# A minibinder meets a YugN-like protein

The target is a YugN-like family protein from Paenibacillus: MIIENTGLNGLTSDLAHLDESAEKIGFVRWQWEYYRAVYDLKFEDRANHAEYFLRISTRAIEGKLESPHAVLQLETVFIGRATFPHGIEYESPVPQQILNAATQRLQELKKLLA

The starting design is a 68-residue minibinder: GLVRAIKRILRDHDILKPAGLYEDDSGEFRIKIRLRSGEELVIRLTREQFERLREFMDAMMDGYDPYQ

The predicted pose of the binder on its target:
Amino acid sequence: MIIENTGLNGLTSDLAHLDESAEKIGFVRWQWEYYRAVYDLKFEDRANHAEYFLRISTRAIEGKLESPHAVLQLETVFIGRATFPHGIEYESPVPQQILNAATQRLQELKKLLA
Amino acid sequence: GLVRAIKRILRDHDILKPAGLYEDDSGEFRIKIRLRSGEELVIRLTREQFERLREFMDAMMDGYDPYQ
């Protein structure tokens, strides 16, 4: 699902600061190319044997990855059930406790990027 | 083939396998994959292989699973 009204969409950061801030929260810059990157955070629901990825999409608006001075703009935020080995699927509902935890982590990241 | 093998590596959501595509100043196309061990795997690609992987990675970054 798309998580709306996070206050992150449109924020900008240089790559070095974004990587550092994301790492403190537990995000990993998972996949990237010259002008796009995604940052993923995994949540476990051990009771139901399920995992979920919180994903932040970004685009380079100045420079290229992996230049530490490249400026990235944060865009769409998604959350979905992890599927091994095929990634994320968005058909399964996200448990409310997972969605609440994800929302809290997004607000923590927003504070670090302010 | 090579593209198929790389796609399998990229689909593993083990957070110890970040990957990035790039083109150097001489025009050589490459993919860098950071393995679970901390090692980096750097593979030279043809233009065609690069474009196929970029398309696949764009779909994955948008949350689409192109194998569904």

The site lies mostly on the target's β-strands. A stretch from Val28 to Tyr34 includes the aromatic residues Trp30, Trp32 and Tyr34, alternating with polar Gln31 and acidic Glu33. The target also presents basic Arg36 and Arg55, acidic Glu51 and Glu66, and a loop containing Pro85 and His86.

All structures and binding effects described here are predicted by computation, and none is measured at the bench. Each mutant is made from the best design so far and compared with it, and every change is in the binder.

## 1. M57I

Isoleucine replaces Met57 in the binder's second helix. The starting design has no dependable placement on the target, so its contacts are unknown. Computed binding goes down, and the placement stays uncertain. A β-branched side chain generally suits a helix less well than methionine, which may contribute.

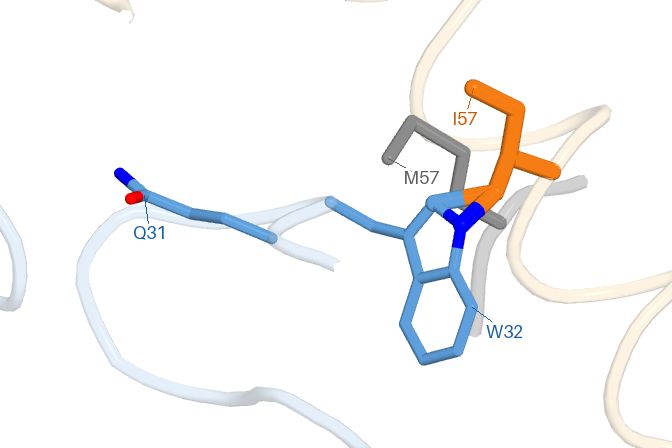
M57I is shown near target Gln31 and Trp32, with the old side chain gray, the new one orange and target residues blue. Throughout, dashed lines are the polar contacts of just the one model drawn; only those that persist from model to model count as bonds in the text.

## 2. R11L

Arg11, in the binder's first helix and with no known partner, becomes leucine. Trading its positive charge for a hydrophobic group sends computed binding down. The mutant does not dock reliably either, so no contact explains the loss.

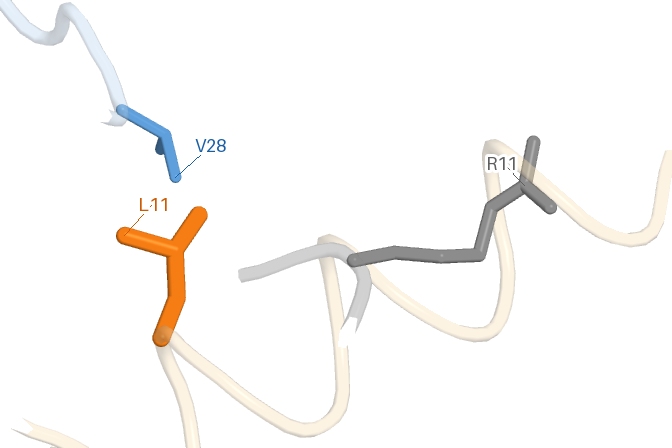
R11L appears beside target Val28, with the old binder laid onto the new pose.

## 3. R11N

The same arginine becomes asparagine, which is short, neutral and polar. Again computed binding goes down, with the pose unresolved. Since both a hydrophobic and a polar substitute lose ground, arginine's length or charge may matter.

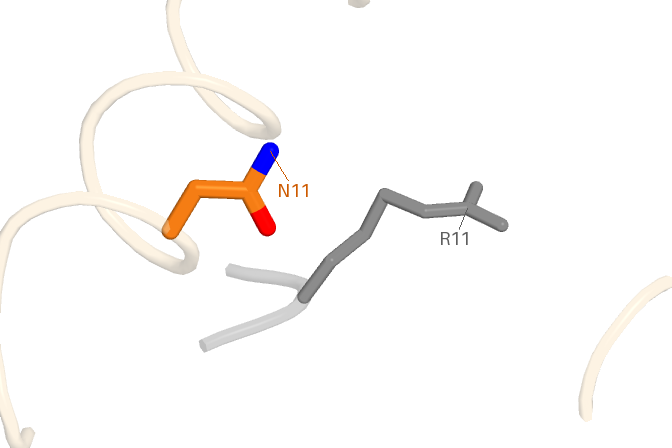
R11N is shown with the old binder laid onto the new pose and no target residue close enough to draw.

## 4. M57Y

Tyrosine puts an aromatic ring in place of the binder's flexible Met57, whose contacts are undefined. Computed binding falls, and no clear docking emerges. Taken with the isoleucine result, this suggests that the position prefers a slender, unbranched side chain.

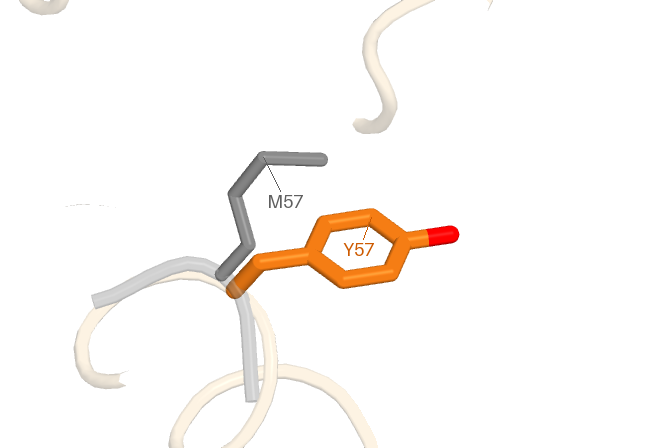
M57Y is shown with the old binder superimposed on the new pose and no target residue in drawing range.

## 5. E23D

Aspartate shortens Glu23, in the binder's first strand, by one methylene while keeping its charge. The glutamate has no assignable partner. The change takes computed binding down and leaves the placement in doubt. Aspartate's poorer fit to β-strands is one possible cause.

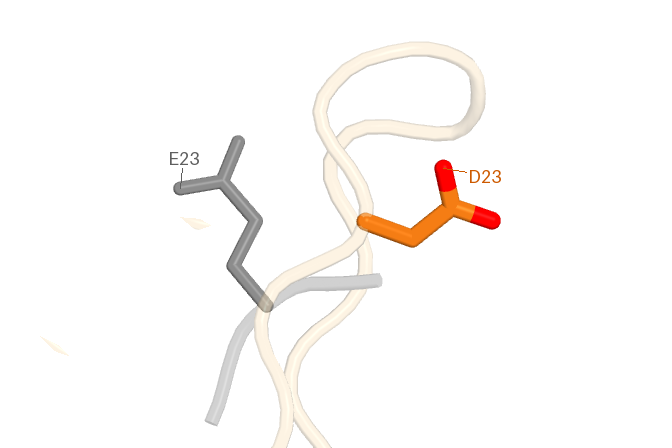
E23D is shown with the old binder laid onto the new pose and no target residue near enough to include.

## 6. G20Q+E23D

The same aspartate is paired with glutamine in place of Gly20, also in the binder's first strand. Neither original residue has established contacts. Computed binding goes down for the pair, which finds no settled position. Glutamine does not rescue E23D, although its own effect is not isolated.

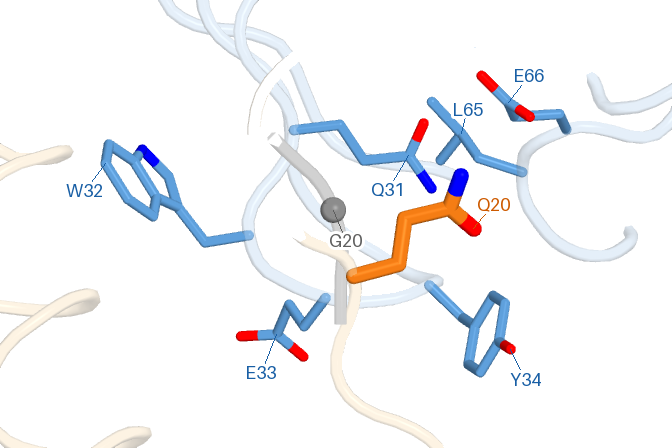
G20Q is shown among target Gln31, Trp32, Glu33, Tyr34, Leu65 and Glu66.

## 7. L21I

Leu21, another residue of the binder's first strand with unknown partners, becomes its isomer isoleucine. Moving the branch toward the backbone brings computed binding down. Shape presumably matters here, but the docking is too uncertain to say how. The starting design remains the best so far.

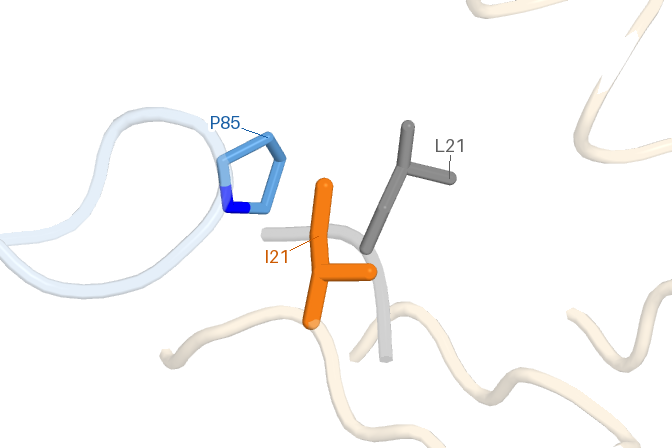
L21I appears near target Pro85, with the old binder laid onto the new pose.

## 8. P18S

Serine replaces Pro18 in the binder's first strand, where contacts are likewise undefined. Computed binding goes up sharply, and this mutant becomes the best design so far.

The binder now takes a definite position. Its Ser18 only grazes target Val28, Arg29, Trp30 and Trp32, while its nearby Ala19 and Leu21 make backbone-to-backbone hydrogen bonds with target Trp32. Proline lacks an amide hydrogen and constrains the backbone, so its removal plausibly frees the strand to pair with the target's. The gain may owe more to losing proline than to adding serine.

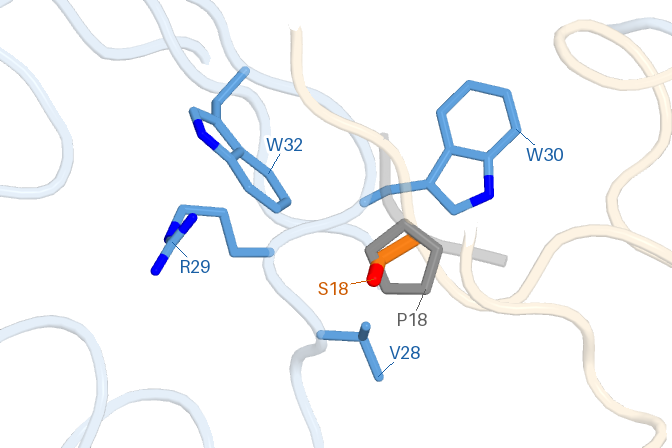
P18S is shown with target Val28, Arg29, Trp30 and Trp32.

## 9. S18F+G20I

Phenylalanine replaces the lightly engaged Ser18, and isoleucine replaces the binder's Gly20, which just brushes target Trp32. Computed binding goes far down relative to the P18S design, and the defined pose disappears. Both new residues ordinarily suit strands, but here their bulk may keep the backbones from meeting. Either change could be responsible.

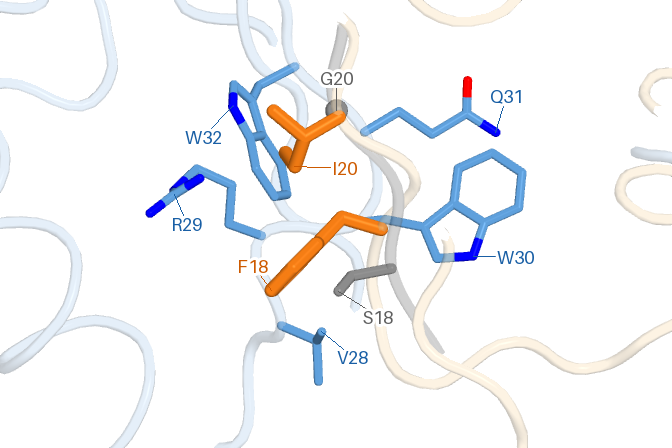
S18F+G20I is laid onto the earlier design's pose, beside target Val28, Arg29, Trp30, Gln31 and Trp32.

## 10. F29P

Phe29, in the binder's second strand, has no persistent contact with the target and is changed to proline. Computed binding drops.

The proline makes no lasting contact either. Elsewhere, binder Arg11 gains a hydrogen bond to the backbone of target Pro85, but binder Leu21 loses its backbone pairing with target Trp32. Proline probably distorts the binder's sheet, and the disturbance reaches the strand that meets the target.

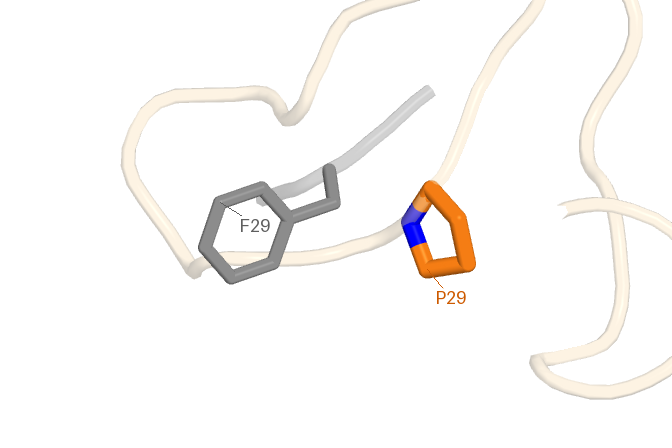
F29P is shown with no target residue close enough to draw.

## 11. K32H+M60F

Histidine replaces Lys32 of the binder's second strand, which rests against target Trp32 and forms a salt bridge with target Glu66. Phenylalanine replaces Met60 of the second helix, whose backbone hydrogen-bonds to target Arg55.

Computed binding goes down steeply, and the binder no longer docks reliably. Histidine is shorter than lysine and mostly neutral, so it is unlikely to sustain the salt bridge. The rigid phenylalanine ring may also crowd the interface, and the two effects cannot be separated.

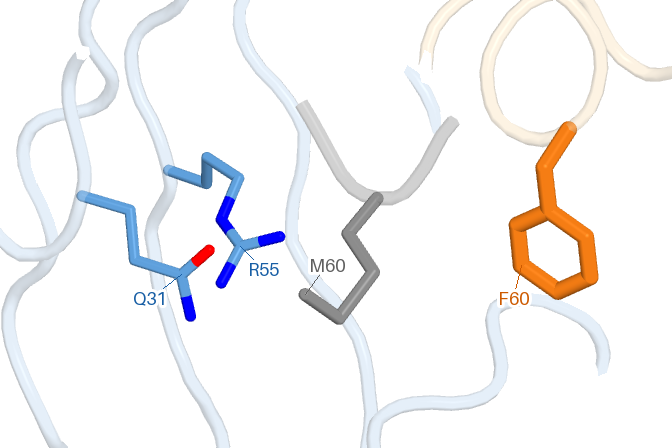
M60F is shown near target Gln31 and Arg55, with the mutant laid onto the earlier design's pose.

## 12. Y22L+M60D

Tyr22, in the binder's first strand and in glancing contact with target Tyr34, becomes leucine. Binder Met60, with its backbone bond to target Arg55, becomes aspartate. Together they move computed binding down.

Leu22 lies against target Gln31, Glu33 and Tyr34, and Asp60 keeps the backbone bond, so the contacts do not account for the loss. Aspartate favors helices poorly and is costly to shield from water, which might outweigh the added packing.

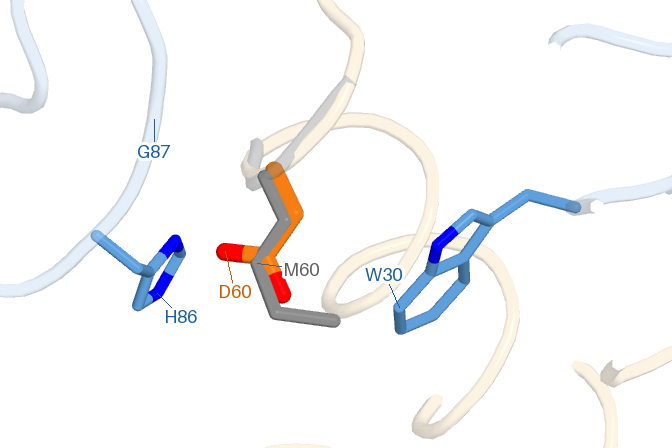
M60D appears with target Trp30, His86 and Gly87, the old binder laid onto the new pose.

## 13. R11Y+D14I

Tyrosine replaces binder Arg11, which leans on target His86. Isoleucine replaces Asp14, a binder loop residue close to the like charge of target Glu51. The result is a large fall in computed binding, with no trustworthy pose.

Any relief of repulsion is evidently not enough. Every replacement of Arg11 so far accompanies a loss, which casts suspicion on the tyrosine, but aspartate may also support a loop shape that isoleucine cannot.

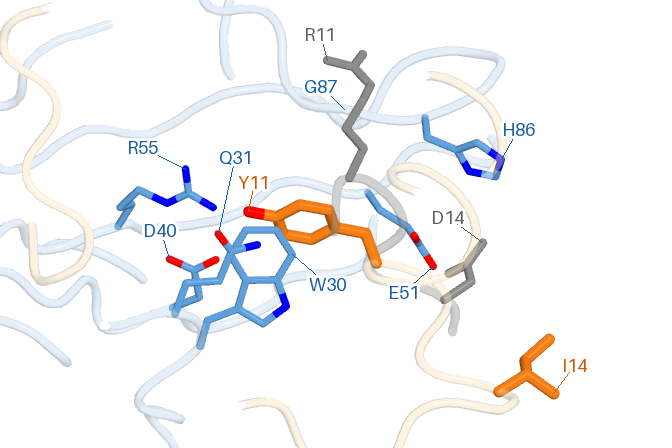
R11Y+D14I is laid onto the earlier design's pose, among target residues including Trp30, Glu51, Arg55 and His86.

## 14. D65S

Serine removes the charge of Asp65, a loop residue near the binder's C-terminus with no regular partner on the target. Computed binding goes down heavily, and the placement becomes uncertain. Direct contacts offer no explanation, though the aspartate might contribute through the binder's own structure or overall charge.

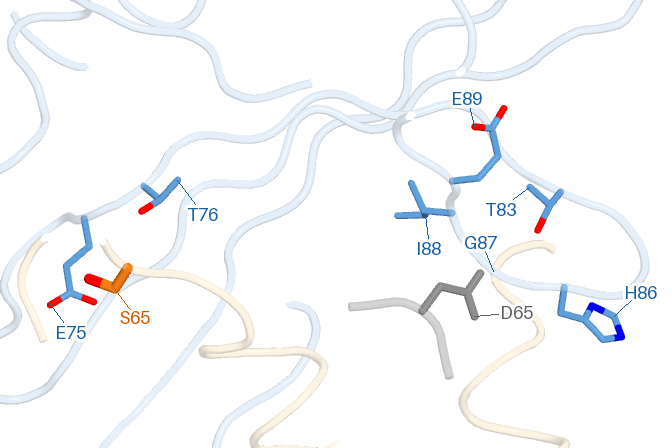
D65S is laid onto the earlier design's pose, with target residues including Glu75, Thr83, His86 and Glu89.

## 15. E23R

Arginine reverses the charge of binder Glu23, whose backbone hydrogen-bonds to target Tyr34. Computed binding goes down by a wide margin, leaving P18S alone as the best design so far.

Arg23 keeps that bond and adds a salt bridge with target Glu33, while binder Arg11 bonds to the backbone of target Pro85. However, the binder shifts. Its Ala19 and Leu21 lose their backbone bonds to target Trp32, and Leu21 pairs with target Gln31 and Glu33 instead. Binder Met57 also comes away from target Gln31. The new charge pair may draw the strand into a less favorable alignment.

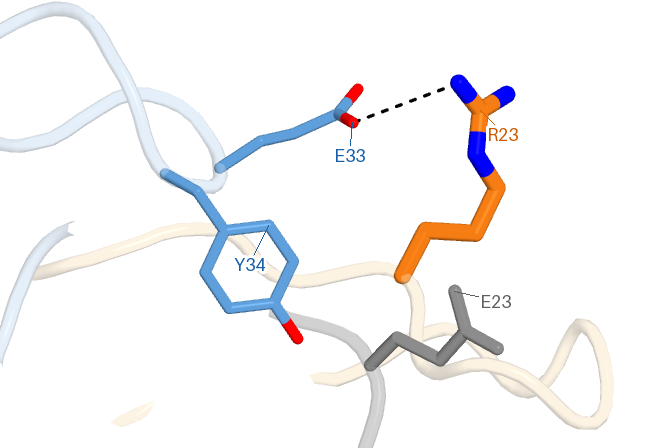
E23R is shown with target Glu33 and Tyr34.

## 16. F50A+M60L

Both changes lie in the binder's second helix. Phe50, which has no sustained target contact, shrinks to alanine, and Met60, bonded through its backbone to target Arg55, becomes leucine. Computed binding goes up substantially, and both changes join P18S in the best design so far.

Leu60 retains the backbone bond and settles against target Trp30, while Ala50 lightly meets target Tyr34. The binder repositions, so that its Leu21 presses on target Glu33 and Tyr34 and its Glu23 forms a salt bridge with target Lys64.

Leucine is hydrophobic, helix-friendly and smaller than phenylalanine, so it may suit the tryptophan better than either earlier substitute at position 60. Removing the Phe50 ring may also let the helix reseat. Neither change is tested alone, so the credit belongs to the pair.

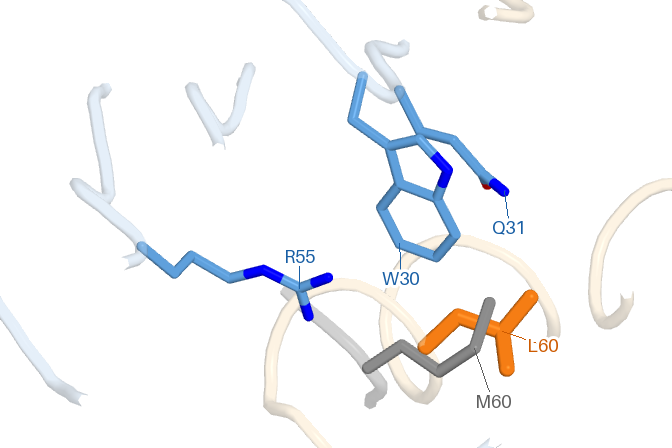
M60L is shown with target Trp30, Gln31 and Arg55.

## 17. D58L

Leucine replaces Asp58 in the binder's second helix, where the aspartate sits against the similarly charged target Glu33. Computed binding goes up, and the change is kept.

Leu58 nestles against target Glu33 and Arg36, and binder Arg54 gains a salt bridge with that glutamate. The bridge from binder Glu23 to target Lys64 is lost, as is the packing of binder Met61 against target Ala37. Leucine probably relieves repulsion while covering the nonpolar stems of the charged side chains, leaving target Glu33 freer to pair with arginine.

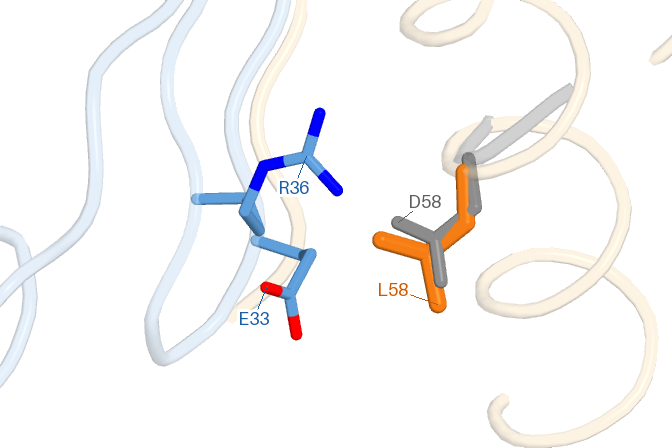
D58L is shown with target Glu33 and Arg36.

## The resulting design

The best design overall carries P18S+F50A+D58L+M60L: GLVRAIKRILRDHDILKSAGLYEDDSGEFRIKIRLRSGEELVIRLTREQAERLREFMLALMDGYDPYQ

Its computed binding is far above that of the starting design, and its interface is predicted with confidence.

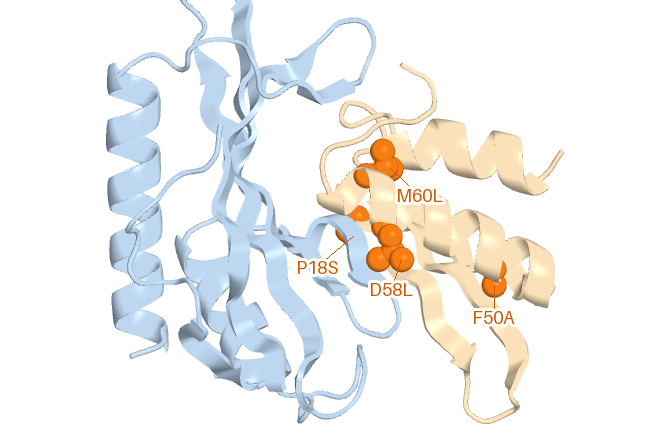
The whole final complex is shown with the target pale blue, the binder pale orange and side chains that differ from the start as orange spheres.

## What this target wants from a binder

The predictions favor a binder strand that pairs with the target's backbone. Binder Ala19 bonds to target Trp30 and Trp32, and binder Leu21 to target Trp32. Small residues at binder positions 18 and 20 suit this arrangement, as do leucine at 21 and glutamate at 23. Alongside, the binder's aromatic Tyr22 and Phe29 cover target Trp32 and Tyr34 respectively.

They also favor an aliphatic face on the second helix, with binder Met57 on target Gln31, Leu58 on target Glu33 and Arg36, Leu60 on target Trp30, and Met61 among target Gln31, Trp32, Arg36 and Val38. Leu60 is favored in company with a small Ala50. Complementary charges surround this face, as binder Lys32, Arg54 and Asp62 pair with target Glu66, Glu33 and Arg36 respectively. The binder's Asp12 and His13 engage target His86, although these, like several other contacts, are not probed by any mutant.

The predictions disfavor proline at strand positions 18 and 29, combined bulk at 18 and 20, an acid at 58, and the tested replacements of binder Arg11, Met57 and Asp65. Even a new salt bridge is a poor trade, in these models, when it comes at the expense of the strand pairing with target Trp32.